Q: What are the target and the starting binder?

A: The target is a four helix bundle protein from Acidobacteriota, or possibly one domain of it: MQWILALTLAIDLAGVQSEPNLEKRSEMALDYANQALDAARESYSRGEFEQTQAQLEDVGASVDVAYQALEKTGKDPRRSPKFFKRAELRTRELLRRLDGLLQTVSFADRDVVEKVHARVAAVHDNLLEGIMSKGK

The starting design is a 90-residue minibinder: SEPARIQAKADAAYYAVLKAEARYKKGMEGKGIVYVELENLLNDHFDTKAELFNLNDAGTASIEELRALLEKIESLKEKIEALVKEILGE

Structure prediction before any mutation:
């Protein structure tokens, strides 16, 4: 059991921000974004709307952390694309999951989800633009 | 290399699908209509693209497996583009 208990834990966003390896930090932030969205869906199904809103805000914040970490690498997405491409795919999947959530929430609750969707979409579009840039 | 060439083709198909999806969403803005067949095709395409990317990155798939995934990605792209045109009356 001791060996298993030594597993790295990225429990909250503050813990993610403490990771010094920027590419690992970005991956941890995207993991947390997925966990926050899972939690938000569960909280919503239980009628816990204040907690749902907080967890949806965490989704957006975590995606911003992931993008900021990749930006801080100073790497060119065209030359060193792996983590940028993975983040683009992972933010696309988050957008698909947020679209699914929009289909299940009541009309009164859609604005909170749409705000987070727009936030994730902005990051996704920035990642895609960097990857597809032809400029020199 | 052949894996890199396959990945590049899969990426090109994926980006074409994203453009078609954007046209569809713009054309449907404010209408409140969801086309389930298109949504299913988009999900299948994205899942297949992600599978190819992950297998290629891990180095765990044969060239034959990568080619099969690419063929599916390109087939779904053509179906998606055709359905978007039909939905938008183009």
């Amino acid at each position: 059991m001791q060996w298993i208990l030594a597993l790295t834990l990225a429990i909250d966003l503050a813990g993610v921000q403490s990771e010094p390896n920027l590419e690992k930090r970005s991956e941890m932030a995207l993991d947390y974004a997925n966990q926050a969205l899972d939690a938000a869906r569960e909280s919503y199904s239980r009628g816990e709307f204040e907690q749902t809103q907080a967890q949806l805000e965490d989704v957006g914040a975590s995606v911003d952390v992931a993008y900021q970490a990749l930006e801080k690498t100073g790497k060119d997405p065209r030359r060193s694309p792996k983590f940028f491409k993975r983040a683009e795919l992972r933010t696309r999947e988050l957008l698909r999951r947020l679209d699914g959530l929009l289909q299940t929430v009541s009309f009164a609750d859609r604005d909170v989800v749409e705000k987070v969707h727009a936030r994730v979409a902005a990051v996704h579009d920035n990642l895609l633009e960097g990857i597809m840039s032809k400029g020199k | 290399s052949e894996p890199a060439r396959i990945q590049a083709k899969a990426d090109a198909a994926y980006y074409a699908v994203l453009k078609a999806e954007a046209r569809y969403k713009k054309g449907m803005e404010g209408k409140g209509i969801v086309y389930v067949e298109l949504e299913n095709l988009l999900n299948d395409h994205f899942d297949t693209k992600a599978e190819l990317f992950n297998l290629n990155d891990a180095g765990t798939a044969s060239i034959e497996e990568l080619r099969a995934l690419l063929e599916k990605i390109e087939s779904l792209k053509e179906k998606i583009e055709a359905l978007v045109k039909e939905i938008l009356g183009e």

Q: Where do they meet?

A: The target offers a helical surface where hydrophobic Leu89, Leu128, Ile131 and Met132 lie among Glu88 and the positively charged Lys82, Lys85, Arg86, Arg92 and Arg96. The binder faces it with its first two helices. All structures and outcomes here are computed, not measured, with each effect drawn from comparing predicted interfaces. Each variant is judged against the parent sequence, meaning the best design so far.

Q: Would you expect N54R, in helix 2, to help this binder engage the target?

A: No, it should hinder engagement. The binder's Asn54 only grazes the target's Arg86, and arginine finds no steady partner. A positive charge is probably unwelcome beside this basic patch. The parent sequence stays.

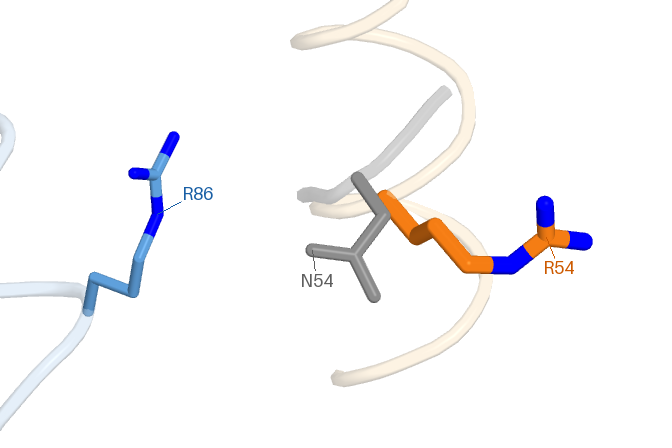
N54R near the target's Arg86, with the old side chain in gray, the new one in orange and target residues in blue. These views use one predicted model apiece and draw its polar contacts as dashes; the text follows the consensus of the predictions, so the two can differ.

Q: Do E21R and D57Q together disrupt the binder's association with the target?

A: Yes, predicted association is severely disrupted, and the pair is dropped. In the parent sequence, Glu21 in helix 1 forms a salt bridge with the target's Arg92, while Asp57 in helix 2 bridges to the target's Lys82 and Arg86. The variant cannot be placed reliably on the target. Reversing one charge and neutralizing the other likely costs attraction, though this pair cannot apportion the damage.

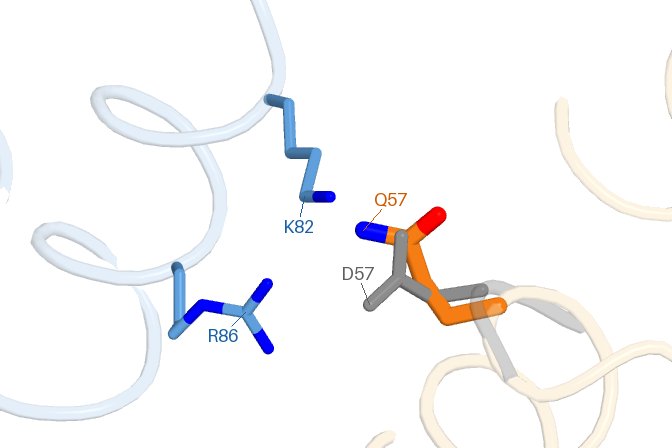
D57Q with the target's Lys82 and Arg86, the variant overlaid on the earlier design's pose.

Q: Does the L42F variant hold on to the target more tightly?

A: Seemingly yes, with a large predicted gain, and it becomes the parent sequence. Neither leucine nor phenylalanine at this helix 2 position makes steady contact with the target, so the contacts do not explain it. The ring might improve the binder's own packing, but that is conjecture.

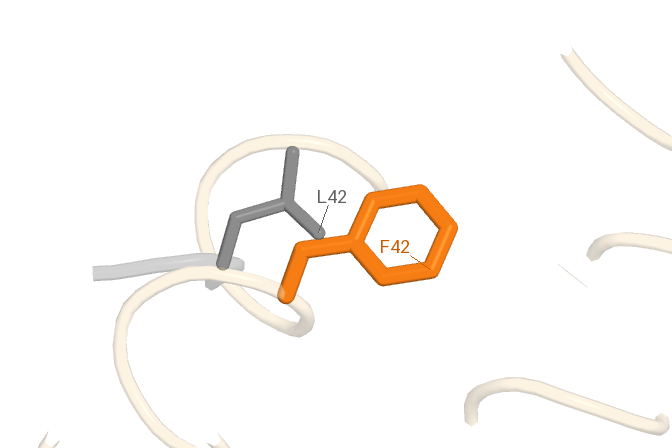
L42F, with no target residue near enough to be drawn.

Q: Would you expect E51K with F53D, both in helix 2, to help engagement?

A: Yes, it should help greatly, and both join L42F in the parent sequence. Binder position 51 has no steady target contact before or after. Phe53 lies against the target's Lys85, Arg86 and Leu89, whereas aspartate only brushes the last two.

In helix 1, Tyr14 gains packing on the target's Lys85 and Leu18 on its Met132, while Tyr15 leaves the target's Leu128 and Met132. A small acidic residue may suit the basic surroundings and let the binder settle differently, but neither substitution can be credited alone.

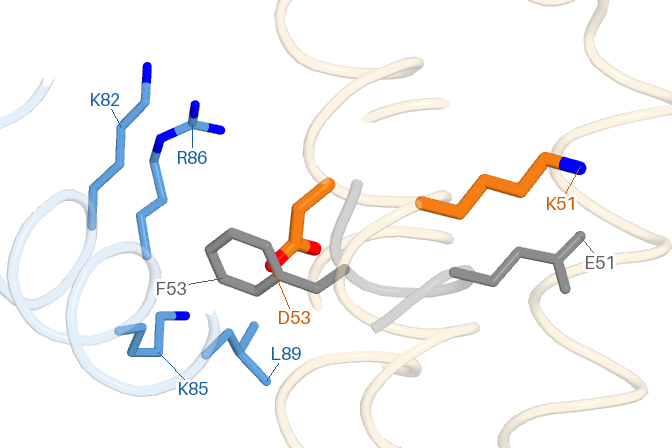
F53D and E51K with the target's Lys82, Lys85, Arg86 and Leu89.

Q: Does A50M, in helix 2, disrupt association?

A: Yes, the prediction is much worse, so alanine stays. The binder's Ala50 scarcely reaches the target's Leu89, and methionine packs against it. Yet helix 1 rearranges: Tyr14 trades the target's Lys85 for Arg92, Leu18 loses the target's Met132, and Tyr15 returns to the target's Leu128 and Met132. The added bulk may push the binder out of its preferred seating.

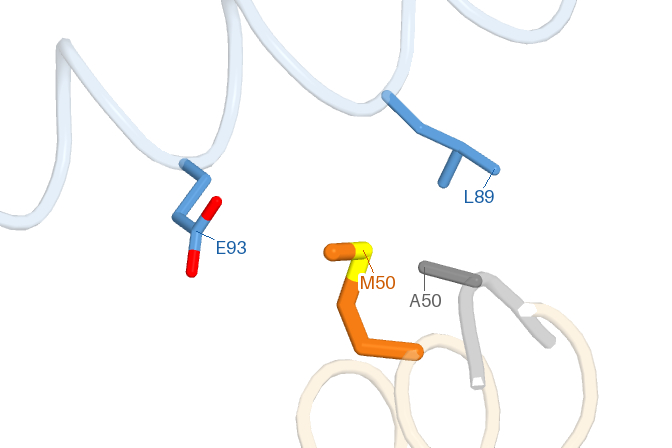
A50M with the target's Leu89 and Glu93.

Q: Does the A50W variant hold on more tightly?

A: Seemingly not; its predicted grip loosens, and it is set aside. Tryptophan reaches the target's Leu89, Arg90 and Glu93, well beyond alanine, but helix 1 rearranges as it does with methionine. The penalty is smaller despite the larger side chain, so size alone does not set the cost. More contact at one position need not improve the whole interface.

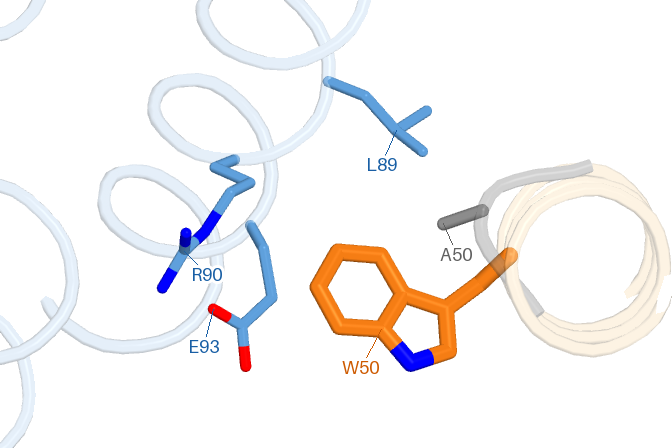
A50W with the target's Leu89, Arg90 and Glu93.

Q: Would you expect L18I in helix 1 with F46N in helix 2 to help?

A: No, they should hinder engagement badly, and neither is kept. The binder's Leu18 rests on the target's Leu128 and Met132; isoleucine keeps Leu128 but exchanges Met132 for Arg92. The binder's Phe46 covers the target's Leu89 and Arg92, while asparagine offers only a hydrogen bond to Arg92. The binder's Asp47 also loses its salt bridge to the target's Arg96. Lost hydrophobic cover is a plausible cause, although the two effects cannot be separated.

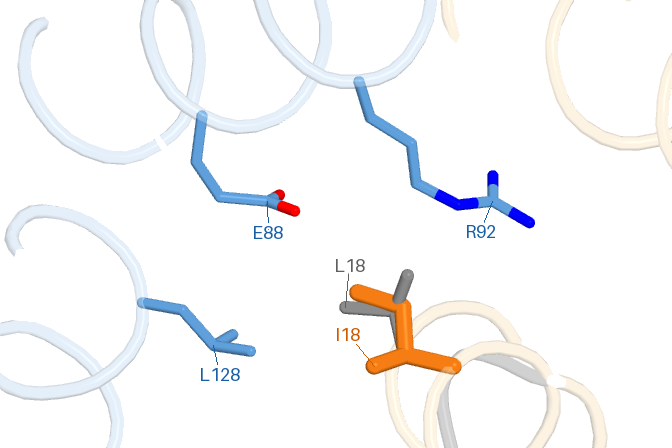
L18I with the target's Glu88, Arg92 and Leu128, the old binder overlaid on the new pose.

Q: Do N43D and K49Y, both in helix 2, disrupt association?

A: No, predicted association is about the same, so the parent sequence stands. Asn43 packs against the target's Arg96, and aspartate adds a salt bridge there. Lys49 sits near the target's like-charged Lys85, whereas tyrosine hydrogen-bonds to it and touches the target's Leu89. The binder's Asp53 and Asp57 also gain bridges to the target's Arg86.

Against that, the binder's Tyr14 loses packing on the target's Glu88, and its Asn54 loses a hydrogen bond to the target's Arg86. Gains and losses may cancel.

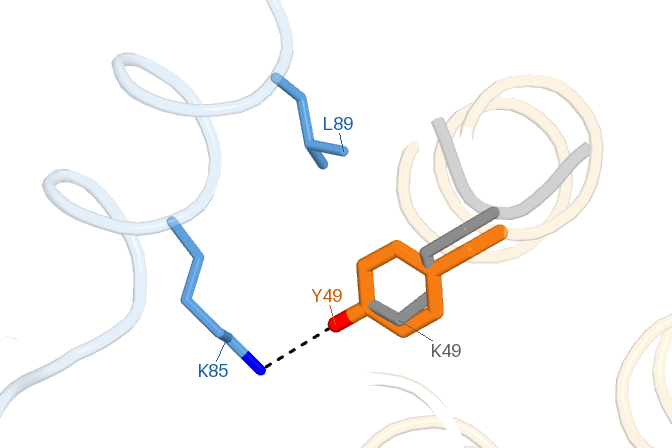
K49Y with the target's Lys85 and Leu89.

Q: Does the D57E variant hold on more tightly?

A: Seemingly not; its modelled grip stays similar, and aspartate remains. Either acid at this binder position forms a salt bridge with the target's Lys82. The flexible lysine can probably accommodate both lengths.

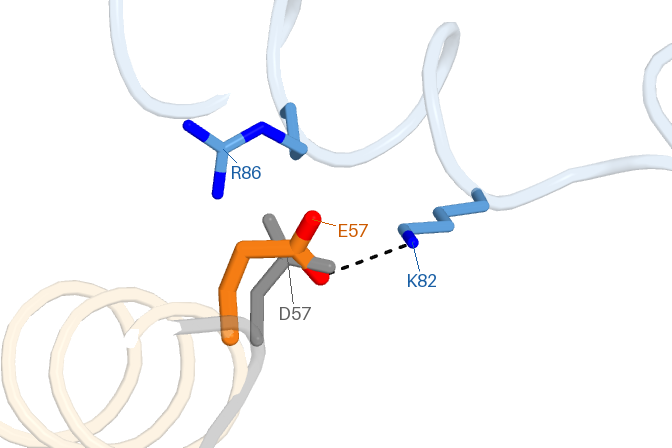
D57E with the target's Lys82 and Arg86.

Q: Would you expect D53Y in helix 2 with E78K in helix 3 to help?

A: No, they should strongly hinder engagement, and both are discarded. Binder position 78 has no steady target contact in either form. Where Asp53 makes only glancing contact, tyrosine packs on the target's Lys85 and Leu89 and hydrogen-bonds to the backbone of its Lys82. The pose shifts, taking the binder's Tyr14 off the target's Lys85 and Leu89, and its Tyr15 off the target's Ile131.

Together with the earlier gain when Phe53 is replaced, this suggests that a ring fits poorly here, though both comparisons include a second substitution.

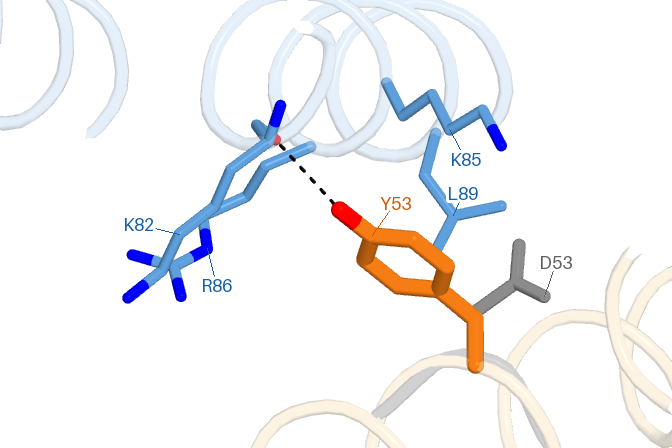
D53Y with the target's Lys82, Lys85, Arg86 and Leu89, the old binder overlaid on the new pose.

Q: Does Y14H, in helix 1, disrupt association?

A: Yes, it is predicted to disrupt it heavily, so tyrosine stays. The binder's Tyr14 lies against the target's Lys85, Glu88 and Leu89 and hydrogen-bonds to Glu88. Histidine retains only Leu89, and the binder's Asp11 loses its salt bridge to the target's Lys85. The smaller ring apparently cannot match tyrosine's combination of broad surface and a far-reaching hydroxyl.

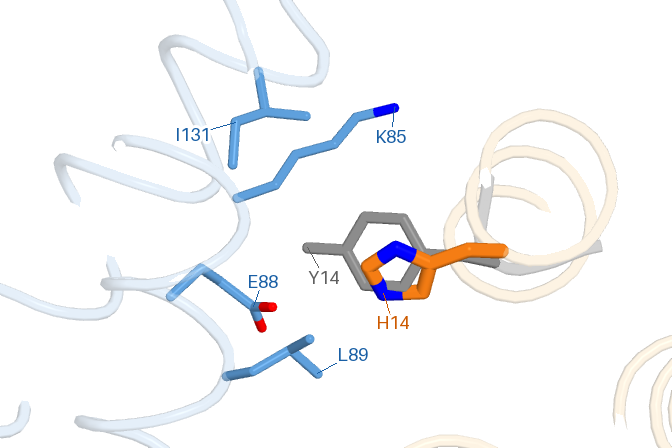
Y14H with the target's Lys85, Glu88, Leu89 and Ile131.

Q: Does the neighbouring Y15L variant hold on more tightly?

A: Seemingly not; its predicted grip hardly changes, and it is not adopted. The binder's Tyr15 packs on the target's Ile131, while leucine just skims Ile131 and Met132. This tyrosine appears to contribute much less than its neighbour.

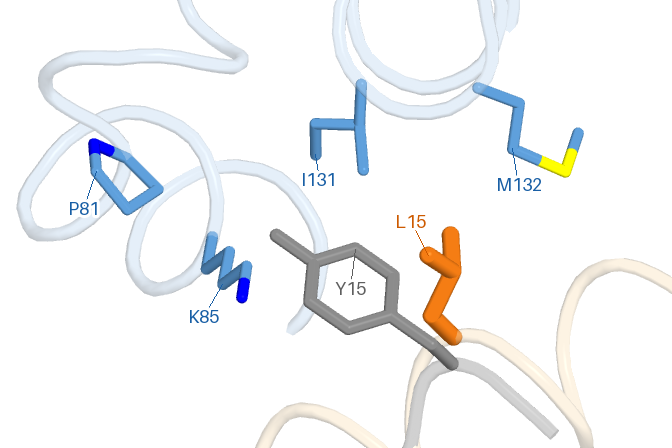
Y15L with the target's Pro81, Lys85, Ile131 and Met132.

Q: Would you expect A22Y in helix 1 with A50I in helix 2 to help?

A: No, they should hinder engagement, so both alanines remain. Binder position 22 only grazes the target's Met132, whether as alanine or tyrosine. Isoleucine at 50 packs on the target's Leu89, which alanine hardly reaches. The loss agrees with the other enlargements at 50, but Tyr22 could share the blame.

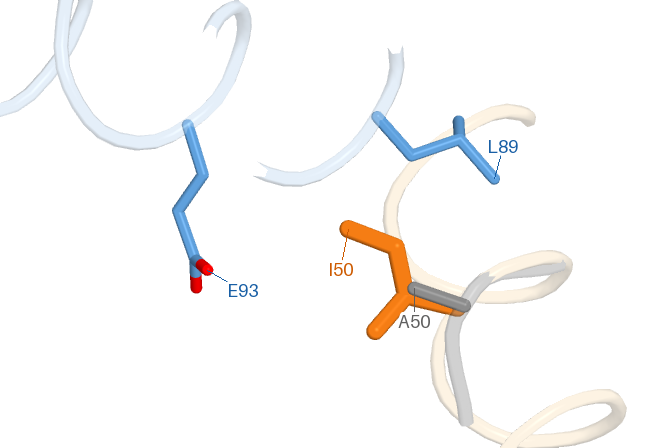
A50I with the target's Leu89 and Glu93.

Q: Does E21R on its own disrupt association?

A: Yes, predicted association suffers severely, and glutamate is retained. The binder's Glu21 pairs with the target's Arg92; with arginine there, no dependable pose emerges. Attraction presumably becomes repulsion. This reversal could account for the earlier result with D57Q, leaving the effect of that glutamine unknown.

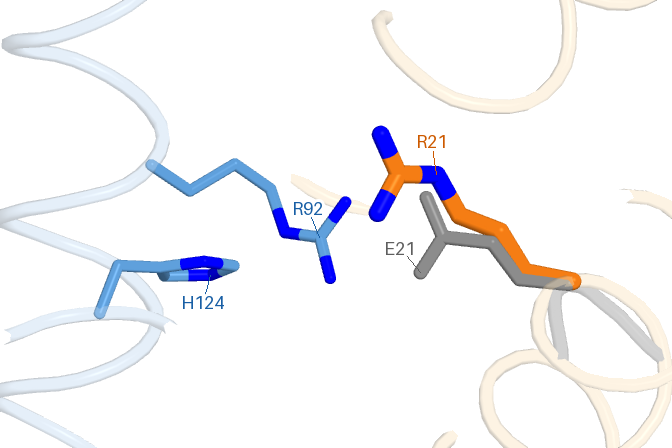
E21R with the target's Arg92 and His124, the variant overlaid on the earlier design's pose.

Q: Does the D47F variant, changed in helix 2, hold on more tightly?

A: Seemingly not; its predicted grip loosens sharply, and it is dropped. The binder's Asp47 forms a salt bridge with the target's Arg96. Phenylalanine cannot supply that charge, and the variant's placement becomes uncertain.

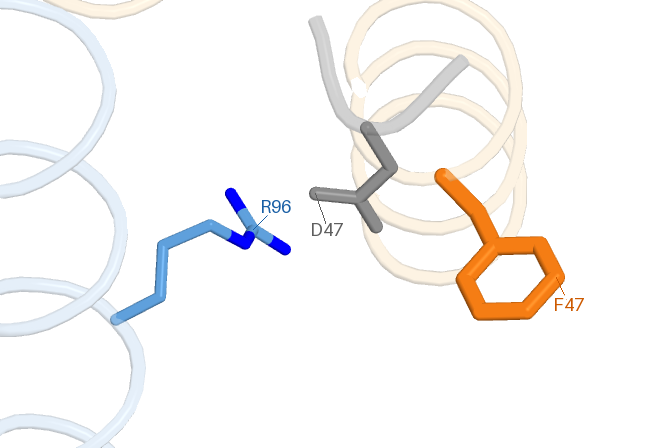
D47F with the target's Arg96.

Q: Would you expect D47W to help engagement?

A: No, it should hinder it greatly, so aspartate stays. Tryptophan does pack against the target's Glu93 and Arg96, but the salt bridge is gone. The binder's Asn43 also leaves the target's Arg96, and its Tyr14 and Leu18 lose the target's Lys85 and Met132, respectively. Both aromatic variants suggest that packing cannot replace a small acid here.

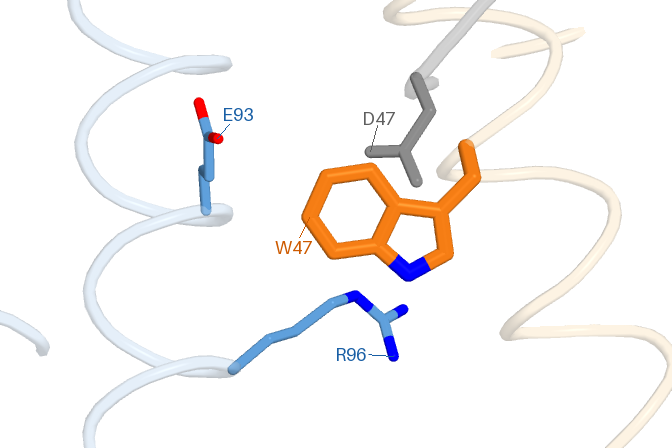
D47W with the target's Glu93 and Arg96.

Q: Do A50L and N54E, both in helix 2, disrupt association?

A: Yes, predicted association weakens, and neither is carried forward. Leucine packs on the target's Leu89 more fully than alanine, with helix 1 shifting much as it does for methionine and tryptophan. Glutamate loses Asn54's hydrogen bond to the target's Arg86 and finds no steady partner, despite its complementary charge. Either substitution could be responsible.

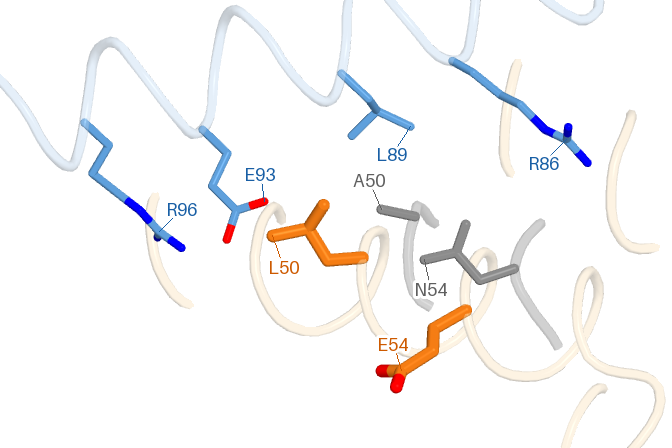
A50L and N54E with the target's Arg86, Leu89, Glu93 and Arg96.

Q: Which design comes out best overall?

A: The one carrying L42F, E51K and F53D, which has a confidently modelled interface and is predicted to bind far better than the start: SEPARIQAKADAAYYAVLKAEARYKKGMEGKGIVYVELENLFNDHFDTKAKLDNLNDAGTASIEELRALLEKIESLKEKIEALVKEILGE

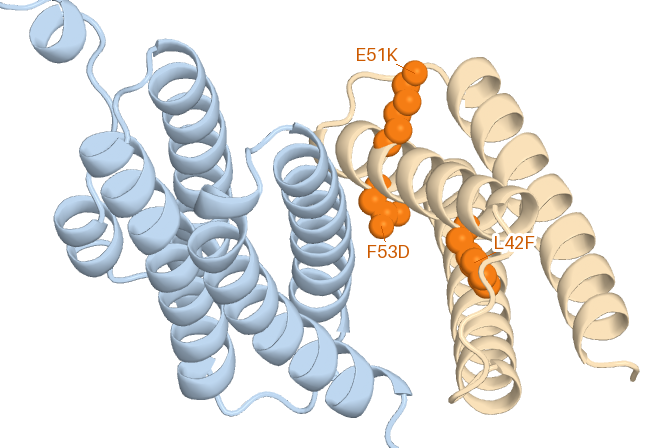
The final complex, with the target in pale blue, the binder in pale orange and side chains that differ from the start as orange spheres.

Q: What does this target want from a binder?

A: The predictions favor acidic side chains facing its positive charges, above all the binder's Glu21 opposite the target's Arg92 and Asp47 opposite its Arg96. The binder's Asp11 pairs with the target's Lys85, and either acid at binder position 57 serves the target's Lys82.

They also favor tyrosine at binder position 14, spanning the target's Lys85, Glu88 and Leu89. The binder's Leu18 and Phe46 appear to supply useful hydrophobic cover, though they are only tested together, while position 15 tolerates leucine. Phe42 is favored without steady target contact, and Lys51 and Asp53 are favored as a pair.

The predictions argue against arginine at binder positions 21 and 54, aromatic rings at 47 and probably 53, and bulky replacements for Ala50. At 47, 50 and 53, added packing repeatedly comes with a poorer predicted interface overall.